# Antibody Fv designs against a MafI family immunity protein

Target, a MafI family immunity protein from Pseudomonadota (possibly one domain of it): MSNFDVIESLFSELAIAAGSELSESERAEIQSFIDVGEYGVALETAVDIYAEEKKIPSAEVVTLIEKLALEMSMEPESVLRRFAA

Starting Fv, with heavy (H:) and light (L:) chains each numbered sequentially: VH: DVQLQESGPSLVKPSQTLSLTCSVTGDSVDDDFWSWIRKFPGNRLEYMGYVFFPILEYYNPSLKSRISITRDTSKNQYYLDLNSVTTEDTATYYCANYSGRYWGQGTLVTVSA VL: DIVLTQSPATLSVTPGNSVSLSCRASQSVDIMLHWYQQKSHESPRLLIKYAKTSVSGIPSRFSGSGSGTDFTLSINSVETEDFGMYFCQQFDALDLTFGGGTKLEIK

Modelled complex:
Amino acid sequence: MSNFDVIESLFSELAIAAGSELSESERAEIQSFIDVGEYGVALETAVDIYAEEKKIPSAEVVTLIEKLALEMSMEPESVLRRFAA
Amino acid sequence: DVQLQESGPSLVKPSQTLSLTCSVTGDSVDDDFWSWIRKFPGNRLEYMGYVFFPILEYYNPSLKSRISITRDTSKNQYYLDLNSVTTEDTATYYCANYSGRYWGQGTLVTVSA
Amino acid sequence: DIVLTQSPATLSVTPGNSVSLSCRASQSVDIMLHWYQQKSHESPRLLIKYAKTSVSGIPSRFSGSGSGTDFTLSINSVETEDFGMYFCQQFDALDLTFGGGTKLEIK
């Protein structure tokens, strides 16, 4: 599997794990960045939505965010600290 | 530099609530995922839970009905409350951040009649 | 529950020799696994994060490998300050657990 295939698979798992916590428009916003290959922006957008909307991520969502950060060579700790925004 | 320090009682009676404090310096209790871990006699470690305040939390399913992790932002502290303790809760308790980079020194709590 | 089985339980080694410590998970934890060292009367110290990523301030003789269910911590040329307990810890979404530990001791 290519790195892009792995990243997109993880985003698909994230969408499933997030479930109804994300609205249709929020999922579409994240997906729009995925579709144009802006994966880092997509991930940061997902975390920012949780933080701004005061949504409670499950442990599974948190873990998938970490996995995505690693696949994109982003520091997981820096991505997770965005929940404080 | 980030430092963590546990404080609280060293002896608790069965059926009481075990309450511990972690004092955080060098970071804000509002800016990381903060956790409690304990080590039983015999060197077995157990992850008790973490919280990214005010709303993100994970509790070990084995402790879910008995545990809470809370904070006081003005003191830059977070807390462990473990209800209805038994002698099996005797352990060294550590506060730590989620990544495992920062740990307190640990505090031994004995549960005994 | 995800069970982490560390082997061997005790490993005796002469300083200067290299060793490998095993951690096996009962189901896949992907790369969501940390390694810790704990010496007597000290707090755990993070050695390796996310199965293989180095941690600042940790000697380069420590390295990690593996993914899924089979993980290894390698210590090249063990030094006397390396003796103590070693734990793996997984943090896959449904569970956060530690292995039972491996005691590294002088032969």

All structures and binding outcomes below were predicted by computation, and none was measured.

## CDR-H2 and the tyrosines at Glu66

Design 1 introduced H:L56I, which was predicted to be harmless. H:Leu56, in CDR-H2, had rested against the target's Pro57, and isoleucine kept that contact while also reaching Phe83. The added hydrophobic contact brought no clear advantage, so the starting sequence remained the best design so far.

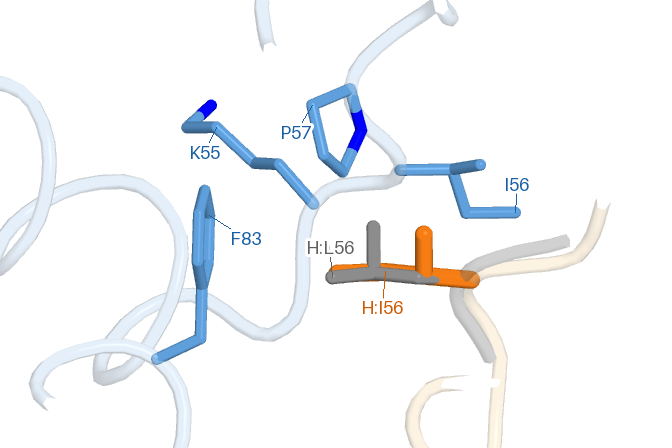
H:L56I beside Lys55, Ile56, Pro57 and Phe83, with the old side chain in gray, the new one in orange and target residues in blue. Each close-up shows one of several predicted models, with close polar atoms joined by dashes; the description keeps to bonds found in a majority of the models.

Design 2, H:L56V + H:Y98I, was expected to be a weaker binder than the start. Valine still met Pro57. In CDR-H3, however, H:Tyr98 had lain against the target's Glu66 and hydrogen-bonded to it, whereas isoleucine, shorter and lacking a hydroxyl, made no lasting contact. That was the likelier cause, although neither mutation was tested alone.

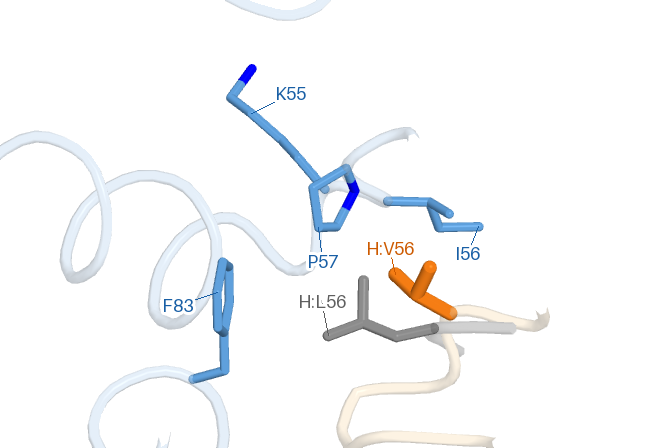
H:L56V with target residues Lys55, Ile56, Pro57 and Phe83.

In design 3, H:L56N + L:Y50W gave a predicted loss. H:Asn56 stayed against Pro57 and added a hydrogen bond to its backbone. In CDR-L2, L:Tyr50 had covered the target's Glu66, Leu70 and Pro76 and hydrogen-bonded to Glu66. Tryptophan retained only Leu70 and Pro76, and L:Met32 slipped off Thr63. The new backbone bond may not have made up for the lost grip on Glu66.

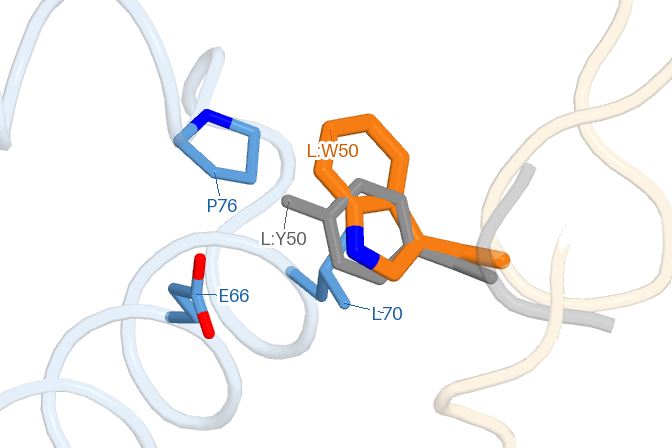
L:Y50W with target residues Glu66, Leu70 and Pro76.

H:I55L, design 4, left predicted affinity about unchanged. H:Ile55 had only grazed the target's Lys55 and Ile56, while leucine settled against Ile56 and H:Asp31 gained contact with Ala84. This edge of CDR-H2 appeared to accept either isomer, and the mutation was not kept.

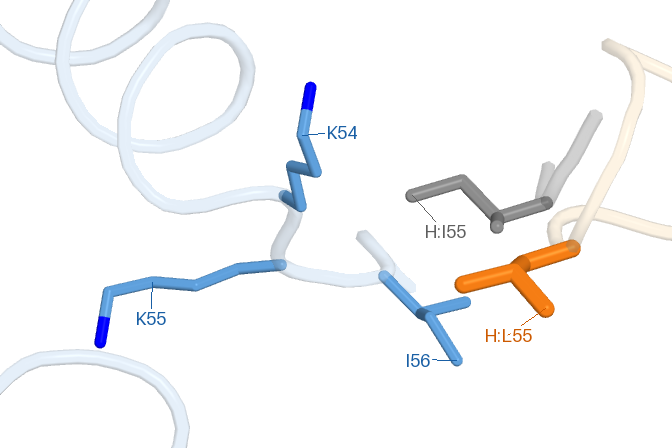
H:I55L with target residues Lys54, Lys55 and Ile56.

## The light chain along the target's helix

Design 5 combined L:M32D + L:A93K and was far less likely to bind, by the model. L:Met32 in CDR-L1 had spanned the target's Thr63, Glu66 and Lys67, and L:Ala93 in CDR-L3 had touched Glu60 and made a backbone hydrogen bond with Thr63. The mutant could not be placed reliably, so its contacts were unknown. A carboxylate near Glu66 or a long lysine in place of alanine could each have been responsible.

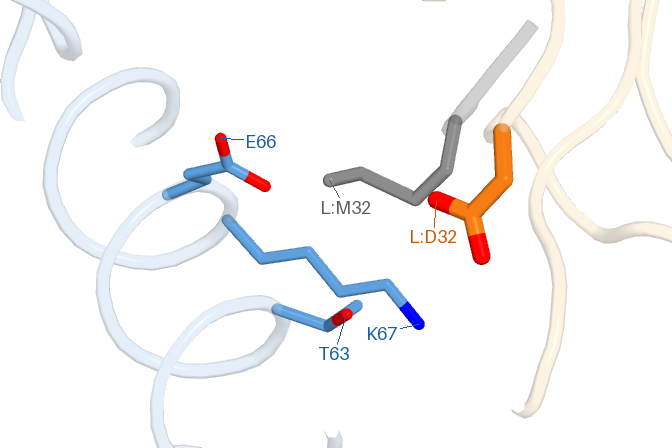
L:M32D with target residues Thr63, Glu66 and Lys67.

For design 6, H:I55V + H:L56V + L:Y50W was expected to reduce affinity. H:Val55 reached the target's Ile56 and Pro57, but H:Val56 left Pro57 and merely brushed Ile56. L:Trp50 covered Glu66, Leu70 and Pro76 without the tyrosine's hydrogen bond, while L:Asp30 lost packing against Lys67 and L:Met32 against Thr63. Both tryptophan designs thus lacked the bond to Glu66, which suggested a role for the hydroxyl without isolating it.

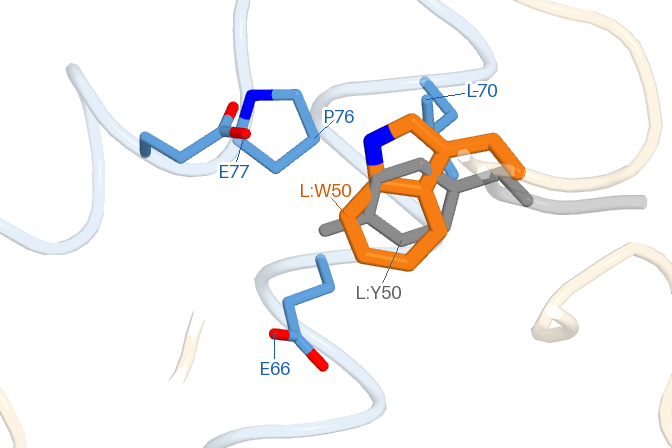
L:Y50W with target residues Glu66, Leu70, Pro76 and Glu77.

Design 7 carried L:A93S alone, with no appreciable predicted effect. Serine kept neither the alanine's contact with Glu60 nor the backbone bond to Thr63, so these interactions seemed to contribute little. The starting sequence was still the best design so far.

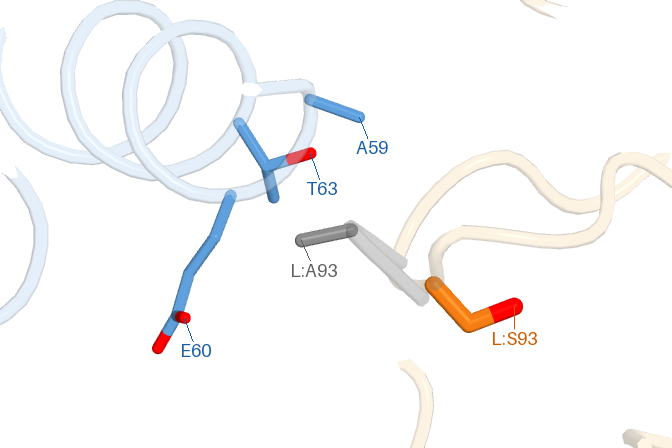
L:A93S with target residues Ala59, Glu60 and Thr63.

## CDR-H2, CDR-L2 and CDR-L3

Design 8, H:F53N + H:L56I + L:F91R, produced a predicted gain and became the best design so far. H:Phe53 had made no persistent contact, and asparagine just reached the target's Phe83. H:Ile56 again met Pro57 and Phe83. L:Arg91, like the phenylalanine before it, only skimmed Thr63 and Glu66. L:Met32 traded Thr63 for Leu70, and packing was lost between H:Tyr98 and Glu66 and between L:Asp30 and Lys67.

Because H:L56I alone had been neutral, the gain probably involved at least one of the other mutations. A positive charge near Glu66 was chemically reasonable, but the contacts did not settle the cause.

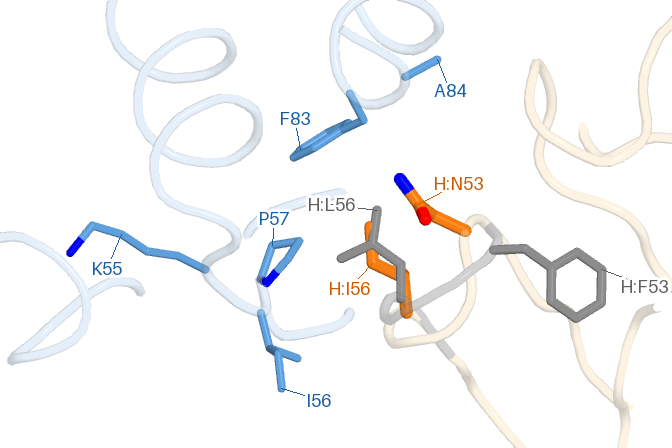
H:L56I + H:F53N with target residues Pro57, Phe83 and Ala84.

With H:Y50I + L:Y50D, design 9 was expected to be a much weaker binder than design 8. H:Tyr50 had lightly touched the target's Ala59 and Val62, and isoleucine made no stable contact. L:Asp50 kept only Leu70, giving up Pro76 and Glu66. L:Ile31 picked up Leu70, but H:Phe33 lost Val62 and H:Ile55 lost Ile56. Replacing an aromatic hydrogen-bond donor with an acid near Glu66 was plausibly costly, though the heavy-chain mutation may have contributed.

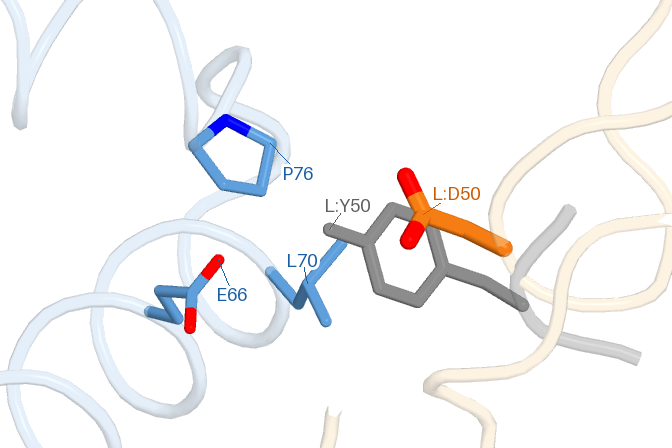
L:Y50D with target residues Glu66, Leu70 and Pro76.

Design 10 paired H:F52Y + L:D92V, for a large predicted loss. H:Tyr52 preserved the phenylalanine's contacts with the target's Phe83 and Ala84 and added hydrogen bonds to their backbone. L:Val92 gave up the aspartate's salt bridge to Lys67 and hardly reached that residue or Thr63. H:Ile55 gained Lys54, while H:Phe33 came away from Leu80. The missing charge pair was one likely cause, but the added hydroxyl might also have disturbed the neighboring aromatic packing.

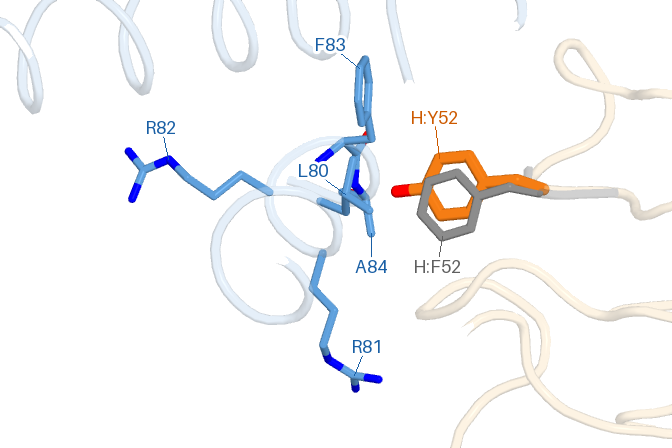
H:F52Y with target residues Leu80, Arg81, Phe83 and Ala84.

Design 11 applied L:A93S to design 8, and it was again predicted to be harmless. In this background neither alanine nor serine engaged the target consistently, and alanine was retained.

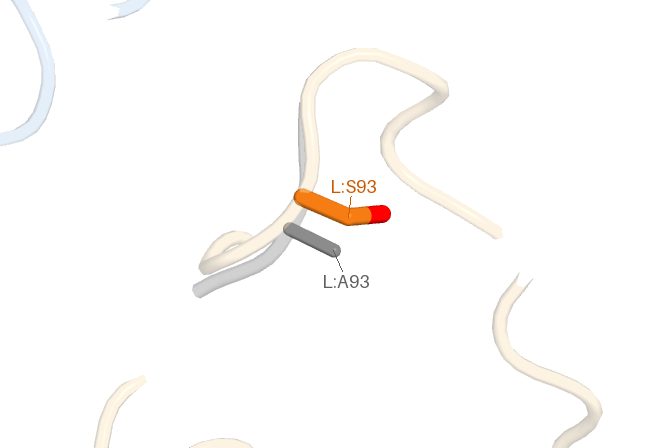
L:A93S, with no target residue close enough to be drawn.

L:D95L, design 12, was expected to enhance affinity and became the best design so far. Neither aspartate nor leucine at this CDR-L3 position had sustained contact with the target. Nearby, however, L:Arg91 formed a salt bridge with Glu66 and L:Asp92 added a backbone hydrogen bond with Lys67. L:Ile31 replaced L:Met32 against Leu70, and H:Ile55 left Ile56. The benefit was presumably indirect: removing the acid may have reshaped the loop, freed the arginine or eased repulsion from this glutamate-rich face.

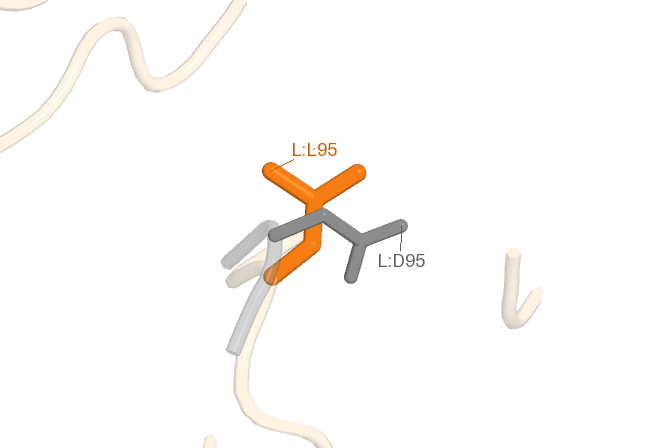
L:D95L, with no target residue near enough to be shown.

Design 13, H:F52P, was predicted to be very harmful relative to design 12. The phenylalanine ring had lain against the target's Phe83 and Ala84, whereas proline made only glancing contact with Pro57, Val62 and Ala84. H:Phe33 shifted from Leu80 to Ala84, and H:Ile55 returned to Ile56. This single mutation showed that the position mattered, probably because the ring filled a hydrophobic patch, though proline may also have distorted CDR-H2.

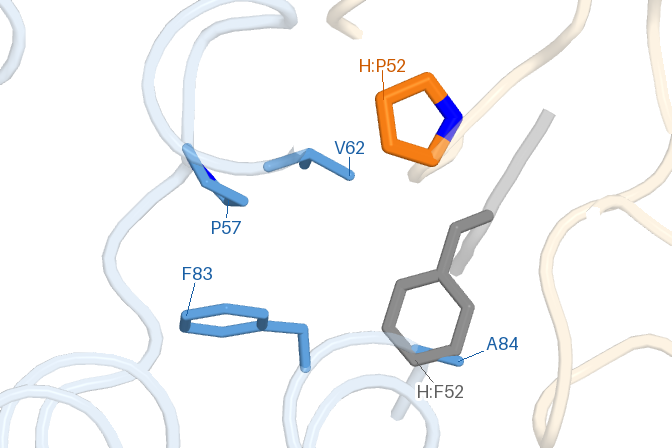
H:F52P with target residues Pro57, Val62, Phe83 and Ala84.

## Loops across both chains

By the model, H:Y50F + H:S99P + L:Y50P made design 14 much less likely to bind. The mutations altered a light contact with the target's Ala59 and Val62, the CDR-H3 serine against Glu77, and the CDR-L2 tyrosine bonded to Glu66, respectively. No dependable binding arrangement emerged. Losing the L:Tyr50 ring and constraining the loops with proline were both plausible causes, but they could not be separated.

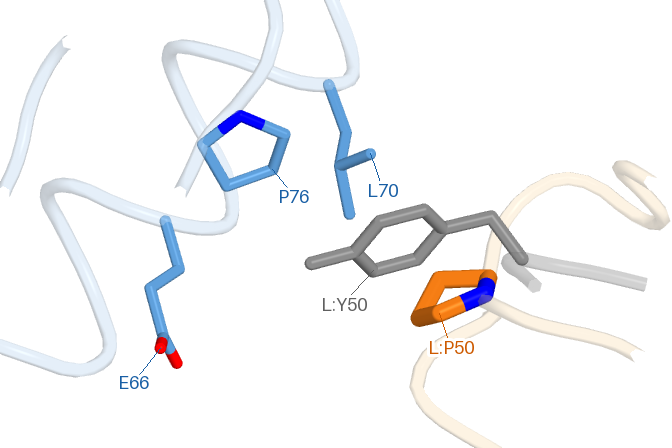
L:Y50P with target residues Glu66, Leu70 and Pro76.

Design 15, L:I31P + L:L94P, was predicted to be helpful and replaced design 12 as the best design so far. L:Pro31 kept the isoleucine's contact with the target's Leu70. L:Pro94 kept the leucine's contacts with Ala59 and Glu60 but dropped Thr63. With no contact added, the packing did not explain the gain. One or both prolines may have steadied a loop in a shape suited to binding.

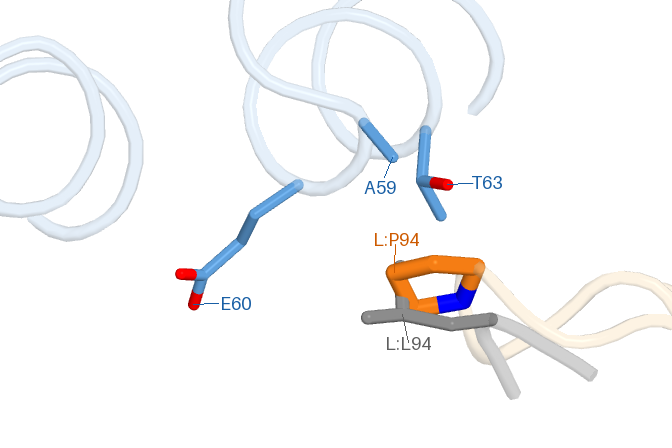
L:L94P with target residues Ala59, Glu60 and Thr63.

In design 16, H:S28L + H:D30E left the expected affinity near that of design 15. In CDR-H1, neither serine nor leucine at H:28 held contact with the target, and either acid at H:30 only grazed Ala84. Both positions seemed peripheral, and the mutations were not carried forward.

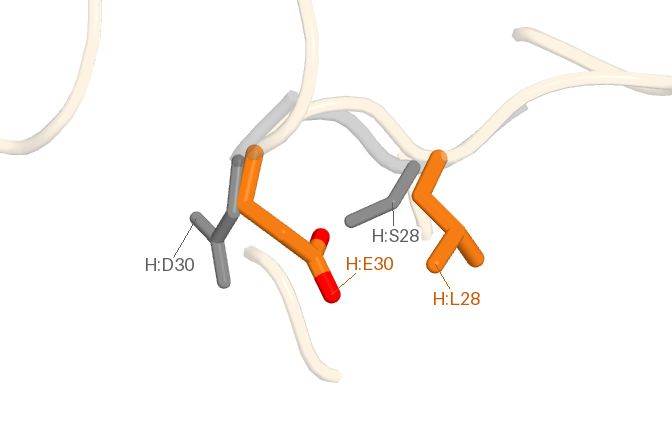
H:D30E + H:S28L, with no target residue within drawing range.

## The interface as a whole

Design 15 was the best overall, carrying H:F53N + H:L56I + L:I31P + L:F91R + L:L94P + L:D95L. Its interface was modelled with confidence, and it was expected to be a far stronger binder than the start.

Sequence of design 15: VH: DVQLQESGPSLVKPSQTLSLTCSVTGDSVDDDFWSWIRKFPGNRLEYMGYVFNPIIEYYNPSLKSRISITRDTSKNQYYLDLNSVTTEDTATYYCANYSGRYWGQGTLVTVSA VL: DIVLTQSPATLSVTPGNSVSLSCRASQSVDPMLHWYQQKSHESPRLLIKYAKTSVSGIPSRFSGSGSGTDFTLSINSVETEDFGMYFCQQRDAPLLTFGGGTKLEIK

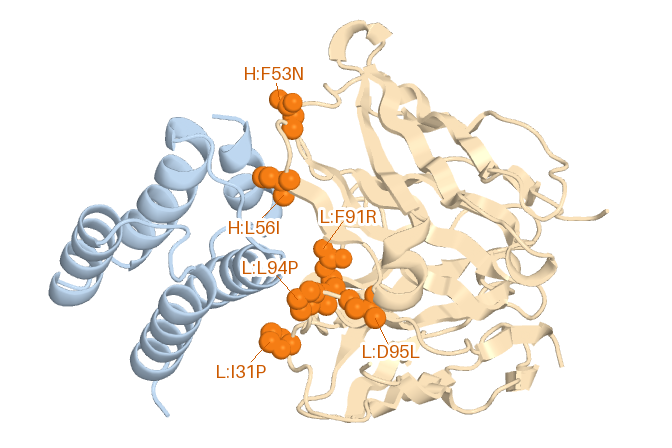
The whole final complex, with the target in pale blue, the binder in pale orange and side chains that differ from the start as orange spheres.

The predictions favored aromatic side chains over the target's hydrophobic surface, with H:Phe52 against Phe83 and Ala84, H:Phe33 against Val62, Leu80 and Phe83, and H:Tyr98 ending up against Val62 and Leu80. Beside them, isoleucine or leucine served about equally at H:55 and H:56. On the light chain, the favored designs kept L:Tyr50, whose ring covered Leu70 and Pro76 while it hydrogen-bonded to Glu66, and L:Met32 against Glu66 and Lys67.

Complementary charges completed the modelled interface. L:Arg91 paired with the target's Glu66, L:Asp92 with Lys67, framework L:Lys49 with Glu75, and H:Asp27 and H:Asp32 with Arg81, although not all these pairs were probed. The predictions also favored leucine over aspartate at L:95, and prolines together at L:31 and L:94.

They argued most directly against proline at H:52. On the weaker evidence of combined mutations, they also disfavored replacing L:Tyr50 or H:Tyr98, placing an acid near Glu66, and removing the acid that paired with Lys67.